Designing a Nanobody Against a DUF2283 Protein

How does a binder grip a surface where greasy side chains lie among carboxylates? Covering the former is usually rewarded, while stripping water from the latter is costly unless they receive new partners. That is the problem posed by the strands and loops of our target, a DUF2283 domain-containing protein from Cyanophyceae.

The target sequence: MNSIKYDPETDAAYLRIQDGNYIESEEISDGVILDYDENDNVIAVEFLGVSTLSPSHWQKLQSQLPAIAYGQLQAFFANPIHA

The starting nanobody, of 116 residues: EVQLVESGGGLVQAGGSLGLSCSASGLTFSRSHMGWYRQAPGKQREFVARITSFGTTSYADTVKGRFTISRDNAKNTVYLQMNSLKPEDTAVYYCSSIEPGLLGYWGQGTLVTVSS

Predicted starting complex, target first:
């Protein structure tokens, strides 16, 4: 049920993890933002400057996201349309 | 209805300075990630600067040290201070916003012309 969107014009991406009432956000590293509901559940991830994220950055995300959501991000960005 | 309105563009000599503003309405500015992009004639629009809702800034390598992005949440306004301008900075400058859910908005642009 999760979805990921990417806008190449702004190099931004958005992964919806689950439904929830947005209450607050946290920028966990430059350009990576977790959105939370009132129970501290992560409901979405915002990415700004996706193409500049390093491999070590992706590893840090793994510990902070549900495994299914991390797998979707990994598949989406680790399998680009190569020239 | 979201509106982004740029202002401050004009003609300036190389080495000069110019400040751009972008007023935002119809969005929750404190949650918005704001940016500046530019497009020179015959070229693709390129990233210039971004400031997250948390105040974290990023710049294109071509403008680092010369341009400064800032925001004033009380005025729903984002700024781009451009110093040490070069003819290659000539472009239409666009304000952008990214809202939660990847709802993106663009202004109509303001022209900056840098003469040698």
């Amino acid at each position: 049920m999760n979805s990921i969107k990417y806008d190449p014009e702004t190099d931004a991406a958005y992964l919806r993890i689950q439904d929830g009432n947005y209450i607050e956000s946290e920028e966990i590293s430059d350009g990576v933002i977790l959105d939370y509901d009132e129970n501290d559940n992560v409901i979405a991830v915002e990415f700004l400057g996706v193409s500049t994220l390093s491999p070590s950055h992706w590893q840090k995300l793994q510990s902070q996201l549900p495994a299914i959501a991390y797998g979707q991000l990994q598949a989406f960005f680790a399998n680009p349309i190569h020239a | 209805e979201v509106q982004l309105v740029e202002s401050g563009g004009g003609l300036v000599q190389a080495g000069g300075s110019l400040g751009l503003s972008c007023s935002a309405s119809g969005l929750t500015f404190s949650r918005s990630h704001m940016g500046w992009y530019r497009q020179a004639p015959g070229k693709q629009r390129e990233f210039v600067a971004r400031i997250t809702s948390f105040g974290t800034t990023s710049y294109a390598d071509t403008v680092k040290g010369r341009f400064t992005i800032s925001r004033d949440n009380a005025k729903n306004t984002v700024y781009l201070q451009m110093n040490s301008l070069k003819p290659e900075d000539t472009a239409v400058y666009y304000c952008s916003s990214i809202e939660p859910g990847l709802l993106g908005y663009w202004g109509q642009g303001t022209l900056v012309t840098v003469s040698s």

All structures and binding effects here come from computation, not measurement. Residues are numbered sequentially along each chain, rather than by an antibody scheme. Each round mutates the best design so far, called the reference, and is judged against it.

Round 1. Problem: H33L replaces a CDR1 histidine that rests against target I33 and L48 and hydrogen-bonds to target E46. In your view, is this a predicted gain or loss for binding? Solution: Seemingly a large loss. The variant cannot be placed reliably on the target, so we must reason from the old contacts. Leucine suits hydrocarbon neighbours, but it probably leaves the carboxylate of E46 without a needed partner.

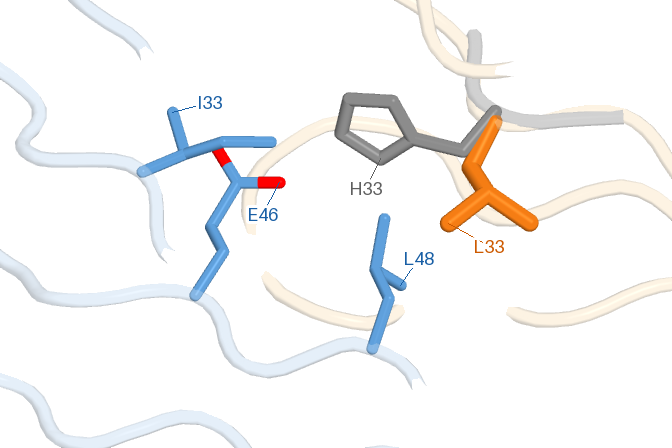
H33L is laid onto the earlier pose, with the old side chain gray, the new one orange, and target I33, E46 and L48 blue. Each close-up shows one of several predicted models, with close polar atoms joined by dashes; the discussion ignores those that don't recur across predictions.

Round 2. Problem: I98G removes a CDR3 side chain that lies against target T10. Would you say it pushes predicted affinity up or down? Solution: Down, and sharply. No dependable binding arrangement emerges. Glycine may leave a gap beside T10, and its freer backbone may also loosen the base of the loop.

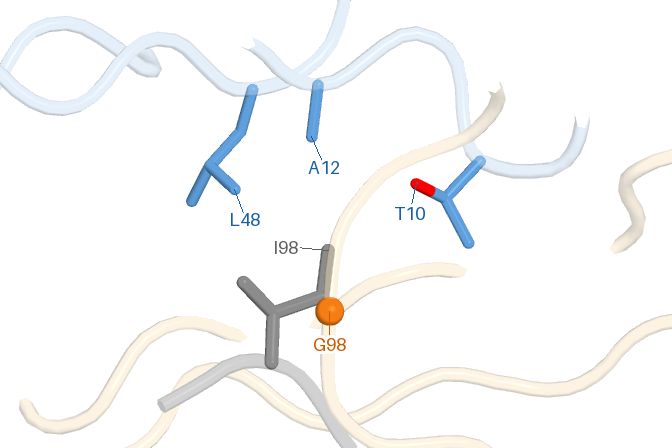
I98G is laid onto the earlier pose beside target T10, A12 and L48.

Round 3. Problem: R50E reverses the charge of a CDR2 residue that touches target L48. Is modelled binding gained or reduced? Solution: Greatly reduced, and the geometry of the complex becomes uncertain. A likely cause is repulsion, since the mutation brings another carboxylate toward a region already holding target E27 and D30.

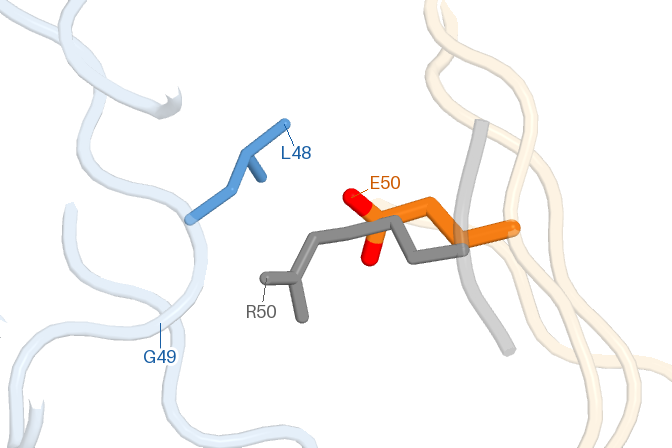
R50E is shown with target L48 and G49.

Round 4. Problem: G101V adds a branched side chain in CDR3, where the glycine backbone hydrogen-bonds to target K5. Is the variant predicted to improve on the reference? Solution: No, it is a step backward. Valine meets target Y14, and the bond to K5 disappears. We can see the exchange, but these contacts alone do not establish why it is unfavorable.

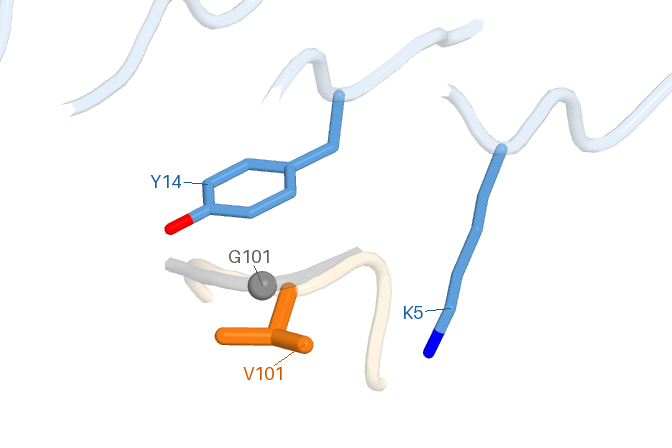
G101V is shown with target K5 and Y14.

Round 5. Problem: F54Y adds a hydroxyl to the CDR2 ring that covers target S25, E26, E27 and I33. Should we expect a gain or a loss for binding? Solution: A loss, by the prediction. Of those neighbours, tyrosine keeps only E27. Presumably the hydroxyl needs room or water that the original seat cannot supply, and the ring shifts.

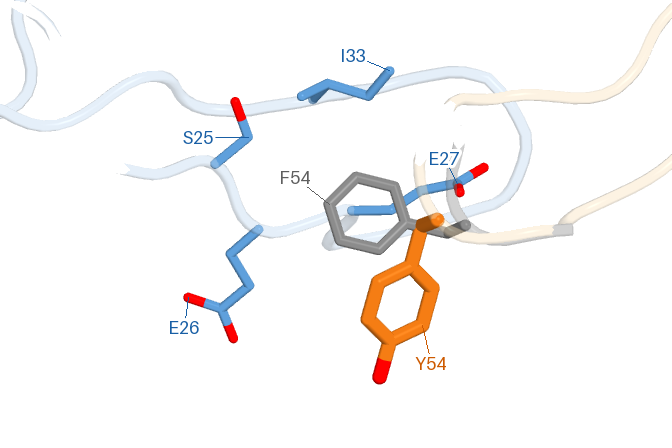
F54Y is shown with target S25, E26, E27 and I33.

Round 6. Problem: H33Y puts a larger ring in place of the histidine that bonds to target E46 beside target I33 and L48. In your opinion, does computed affinity go up or down? Solution: Far down, with no trustworthy structure to inspect. Tyrosine can donate a hydrogen bond, but its donor sits much farther from the backbone, which suggests that reach and size matter here.

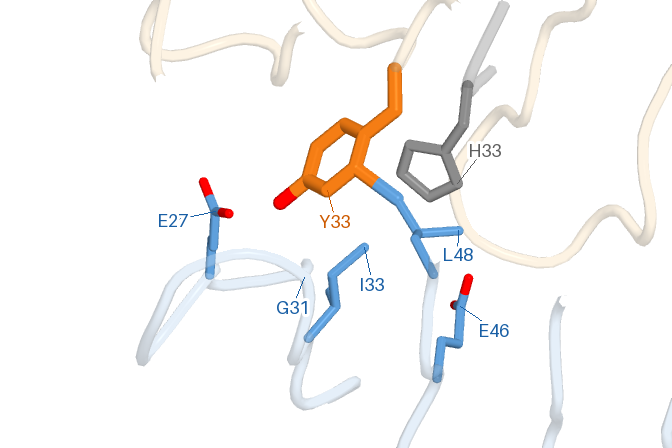
H33Y is shown with target E27, G31, I33, E46 and L48.

Round 7. Problem: R50L trades the arginine against target L48 for an uncharged, hydrophobic residue. Is predicted binding gained or reduced? Solution: Neither; it is about unchanged, and the reference stays. Leucine keeps the L48 contact, binder R31 gains a salt bridge to target E46, and binder I98 reaches target A12. Losses elsewhere, including the hydrogen bond from binder Y37 to the target T10 backbone, may cancel these gains.

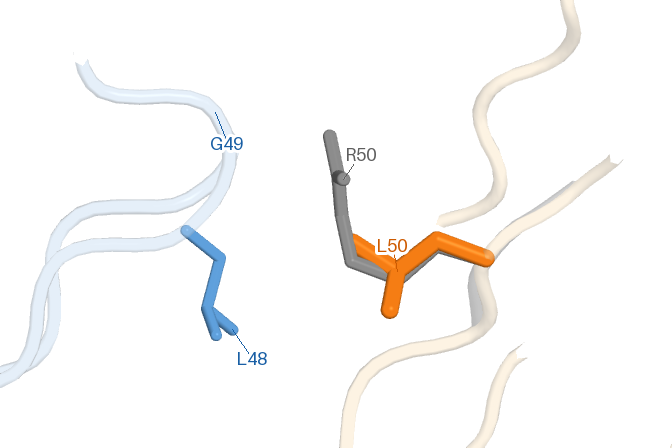
R50L is shown with target L48 and G49.

Round 8. Problem: I98R puts a long, positive side chain where isoleucine touches target T10. Do you expect an improvement on the reference? Solution: No, the prediction is a step backward. Arginine forms a salt bridge with target D7, hydrogen-bonds to T10 and touches target A12. However, binder G101 loses its bond to target K5, and binder T52 and T56 lose contact with target L48 and D30, respectively. Accommodating arginine apparently disturbs the wider fit.

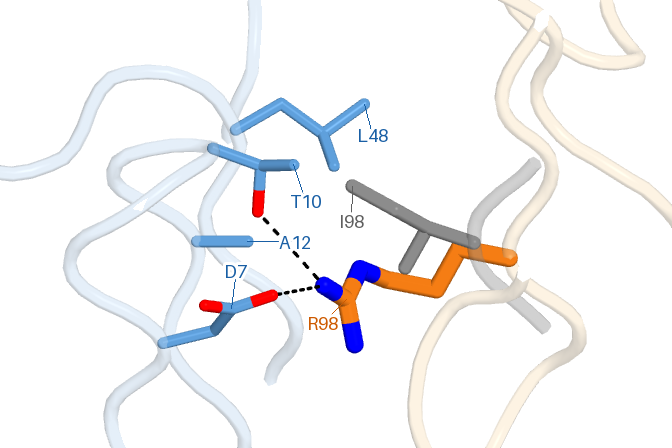
I98R is shown with target D7, T10, A12 and L48.

Round 9. Problem: G101R gives a positive side chain to the position whose backbone bonds to target K5. Is that a gain or a loss for modelled binding? Solution: Seemingly a loss. Arginine leans on target Y14, and the K5 bond goes. Binder W106 picks up target E9, while binder T56 leaves target D30. Placing a cation near the target's lysine may contribute to the cost.

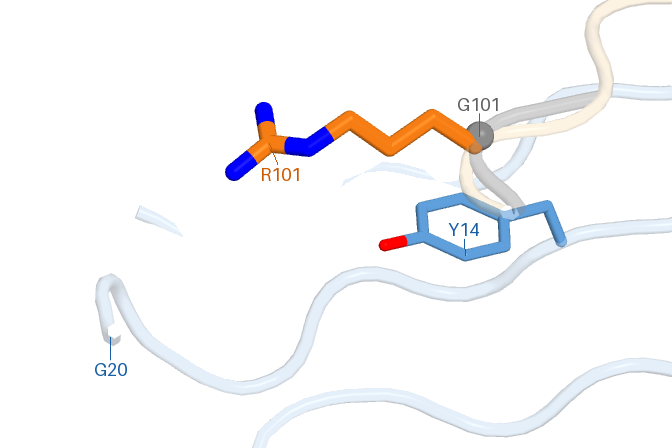
G101R is shown with target Y14 and G20.

Round 10. Problem: G101D places a negative side chain on that same glycine, the backbone partner of target K5. Which way does predicted affinity move? Solution: Neither way, it seems, so glycine stays. Aspartate also swaps K5 for target Y14, and binder I98 gains target A12. Losing the backbone bond is therefore not always costly. Attraction toward the lysine might compensate, although no salt bridge appears.

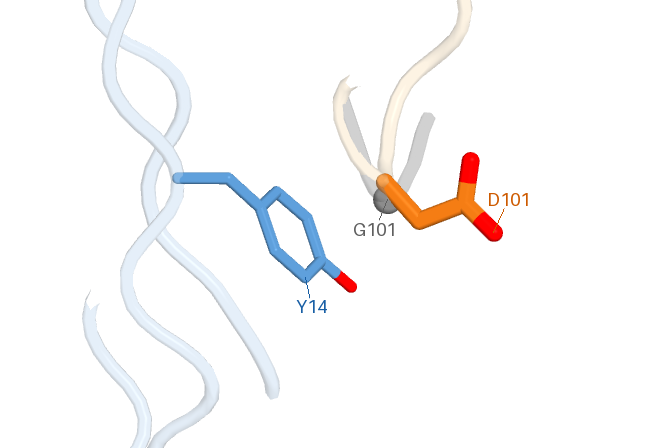
G101D is shown with target Y14.

Round 11. Problem: R50M substitutes a flexible, neutral chain for the arginine next to target L48. Is computed binding gained or reduced? Solution: Neither to any clear degree, and the mutation is not kept. Methionine still touches L48. Binder R31 and R45 form salt bridges with target E46 and E9, respectively, and binder I98 meets target A12, but binder H33 loses target I33. As with leucine, covering L48 seems to require no positive charge.

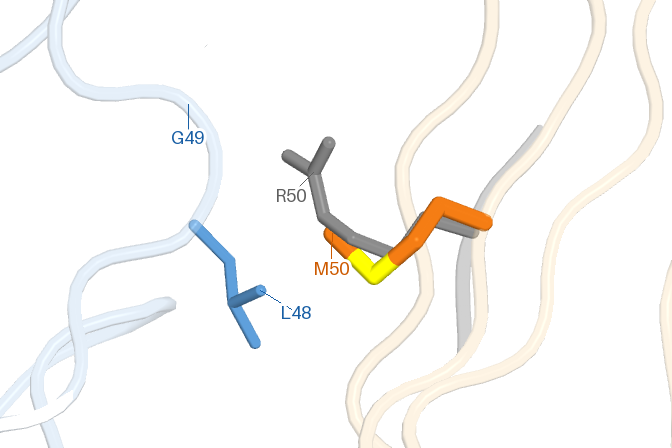
R50M is shown with target L48 and G49.

Round 12. Problem: R31H shortens the CDR1 residue that lies against target Y22. Is this predicted to improve on the reference? Solution: No, the two are roughly equal, and arginine remains. Histidine preserves the Y22 contact, plausibly because its small ring, like the end of arginine, offers a flat, polar face to the tyrosine.

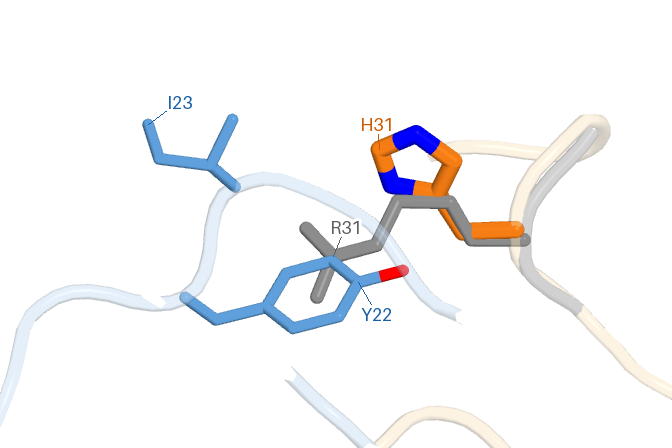
R31H is shown with target Y22 and I23.

Round 13. Problem: F54W enlarges the ring seated on target S25, E26, E27 and I33. Would you call this a predicted gain or loss for binding? Solution: Seemingly a severe loss, and the binder finds no convincing placement. Taken with the tyrosine result, this suggests a seat that fits phenylalanine closely and has little room for more.

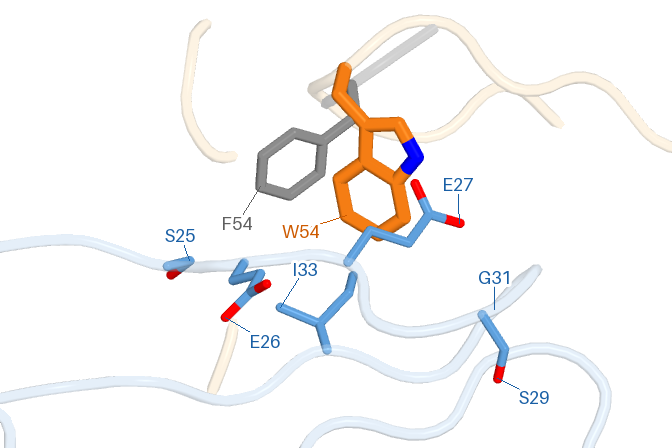
F54W is laid onto the earlier pose beside target S25, E26, E27, S29, G31 and I33.

Round 14. Problem: P100A relaxes the CDR3 backbone at a proline that only grazes target Y14 and E46. Does modelled affinity rise or fall? Solution: Neither, it seems, and the reference keeps proline. Alanine brushes the same residues, along with target D35. With so little contact either way, there is probably little at stake in this swap.

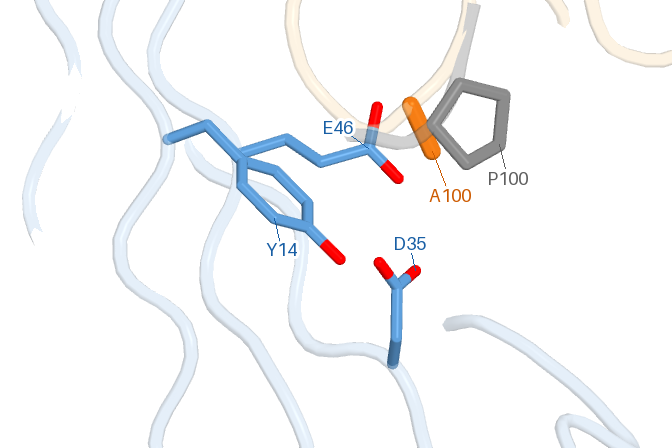
P100A is shown with target Y14, D35 and E46.

Round 15. Problem: R31W offers a broad aromatic ring where arginine touches target Y22. Is predicted binding gained or reduced? Solution: Reduced, and by a wide margin. The complex is too uncertain for us to read contacts from it. Since histidine is tolerated here, the bulk of tryptophan is a likelier cause than the loss of charge alone.

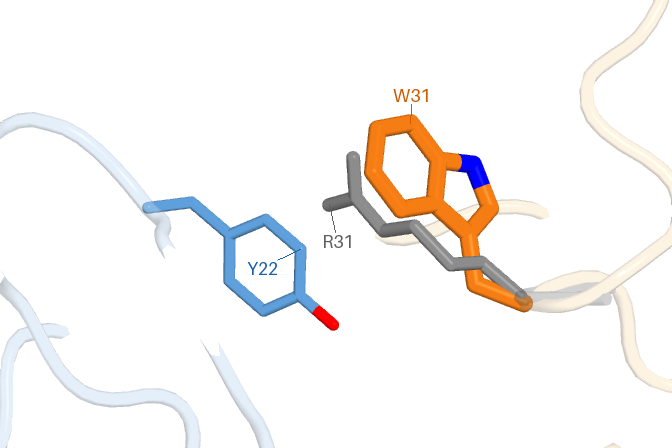
R31W is shown with target Y22.

Round 16. Problem: H33F keeps a flat ring where histidine meets target I33, L48 and E46. Should we expect an improvement on the reference? Solution: No, the prediction is a long step backward, with no reliable docking geometry. Phenylalanine cannot hydrogen-bond to E46. Together with leucine and tyrosine, it implies that this position needs compactness and a well-placed donor at once.

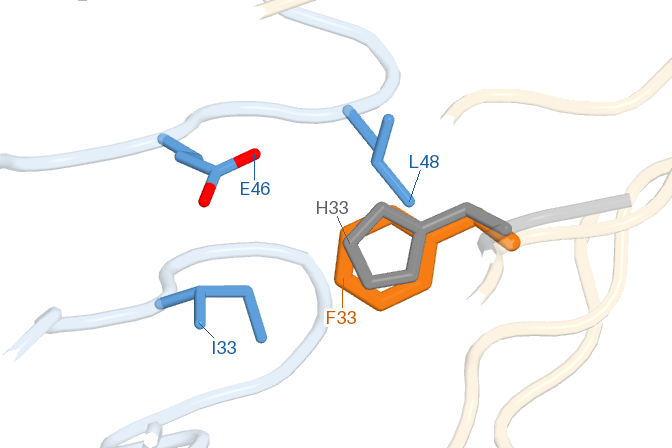
H33F is shown with target I33, E46 and L48.

Round 17. Problem: S58K lengthens a CDR2 serine that has no lasting contact with the target, and adds a positive charge. In your view, is it a gain or a loss for computed binding? Solution: Seemingly a gain, and this variant becomes the reference. Lysine lies against target D30 and forms a salt bridge with it. Binder R50 gains salt bridges to target E27 and D30, and binder I98 touches target A12. Better charge pairing apparently outweighs the losses, which are the hold of binder Y37 on target T10 and the hydrogen bond from binder T52 to E27.

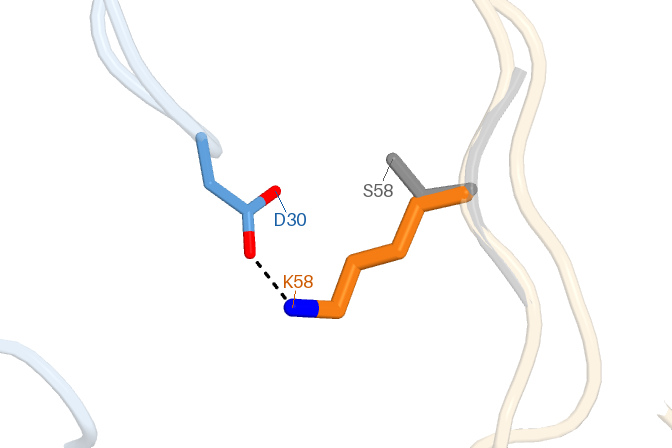
S58K is shown with target D30, the old binder laid onto the new pose.

Round 18. Problem: With K58 in place, R50N puts a short, neutral amide where arginine touches target L48 and pairs with target E27 and D30. Does that push predicted affinity up or down? Solution: Up, and the mutation is kept. Asparagine retains L48 but gives up the salt bridges, while binder K58 leaves D30 and binder I98 leaves target A12. In return, binder R31 forms salt bridges with target D35 and E46, and binder Y37 touches target T10 again. The smaller residue may let the whole binder settle differently, though we cannot tell whether the benefit depends on K58.

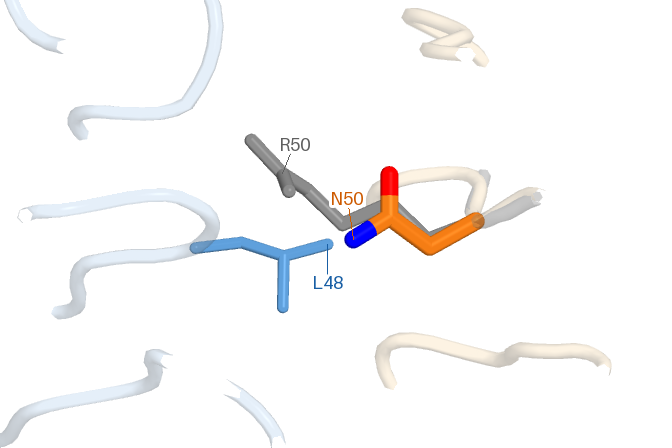
R50N is shown with target L48, the old binder laid onto the new pose.

The best design overall is R50N+S58K, which is predicted to bind far better than the start and has a confidently modelled interface.

Its sequence: EVQLVESGGGLVQAGGSLGLSCSASGLTFSRSHMGWYRQAPGKQREFVANITSFGTTKYADTVKGRFTISRDNAKNTVYLQMNSLKPEDTAVYYCSSIEPGLLGYWGQGTLVTVSS

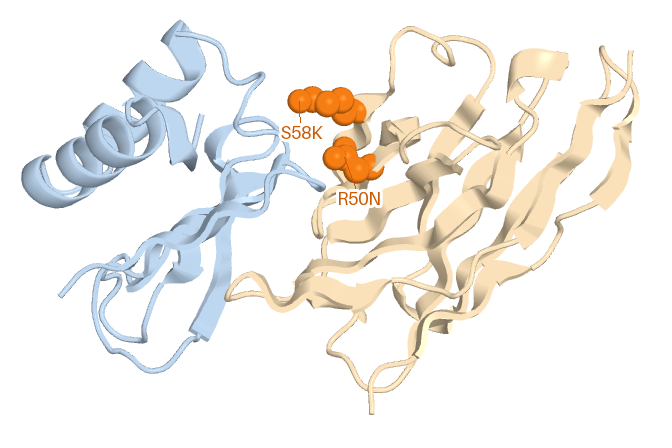
The whole final complex shows the target in pale blue and the binder in pale orange, with the R50N+S58K side chains as orange spheres.

What, then, does this target want? The predictions favor a closely fitted centre: a compact donor, binder H33, serving target E46 and L48, and a plain phenyl ring, binder F54, across target S25 to E27 and I33. In CDR3 they favor hydrophobic I98 against target T10 and glycine at 101 bonding to target K5, with aspartate tolerated. Binder L102 spreads over the target strands around K5 and A12, binder T52 and T56 hydrogen-bond to target E27, and framework Y37 and W106 meet target T10, although no mutation tests these.

Around that centre, the predictions favor selectively placed positive charge. Binder R31 pairs with target D35 and E46, and binder R45 with target E9, while binder K58 ends up hydrogen-bonded to the target's own T52. Alongside that lysine, binder position 50 does better covering target L48 with a neutral asparagine than with arginine.

The predictions disfavor glutamate at binder position 50, larger rings at 54, tryptophan at 31, leucine or bigger aromatics at 33, glycine or arginine at 98, and valine or arginine at 101. They also favor judging each salt bridge by what happens to the rest of the interface when it forms.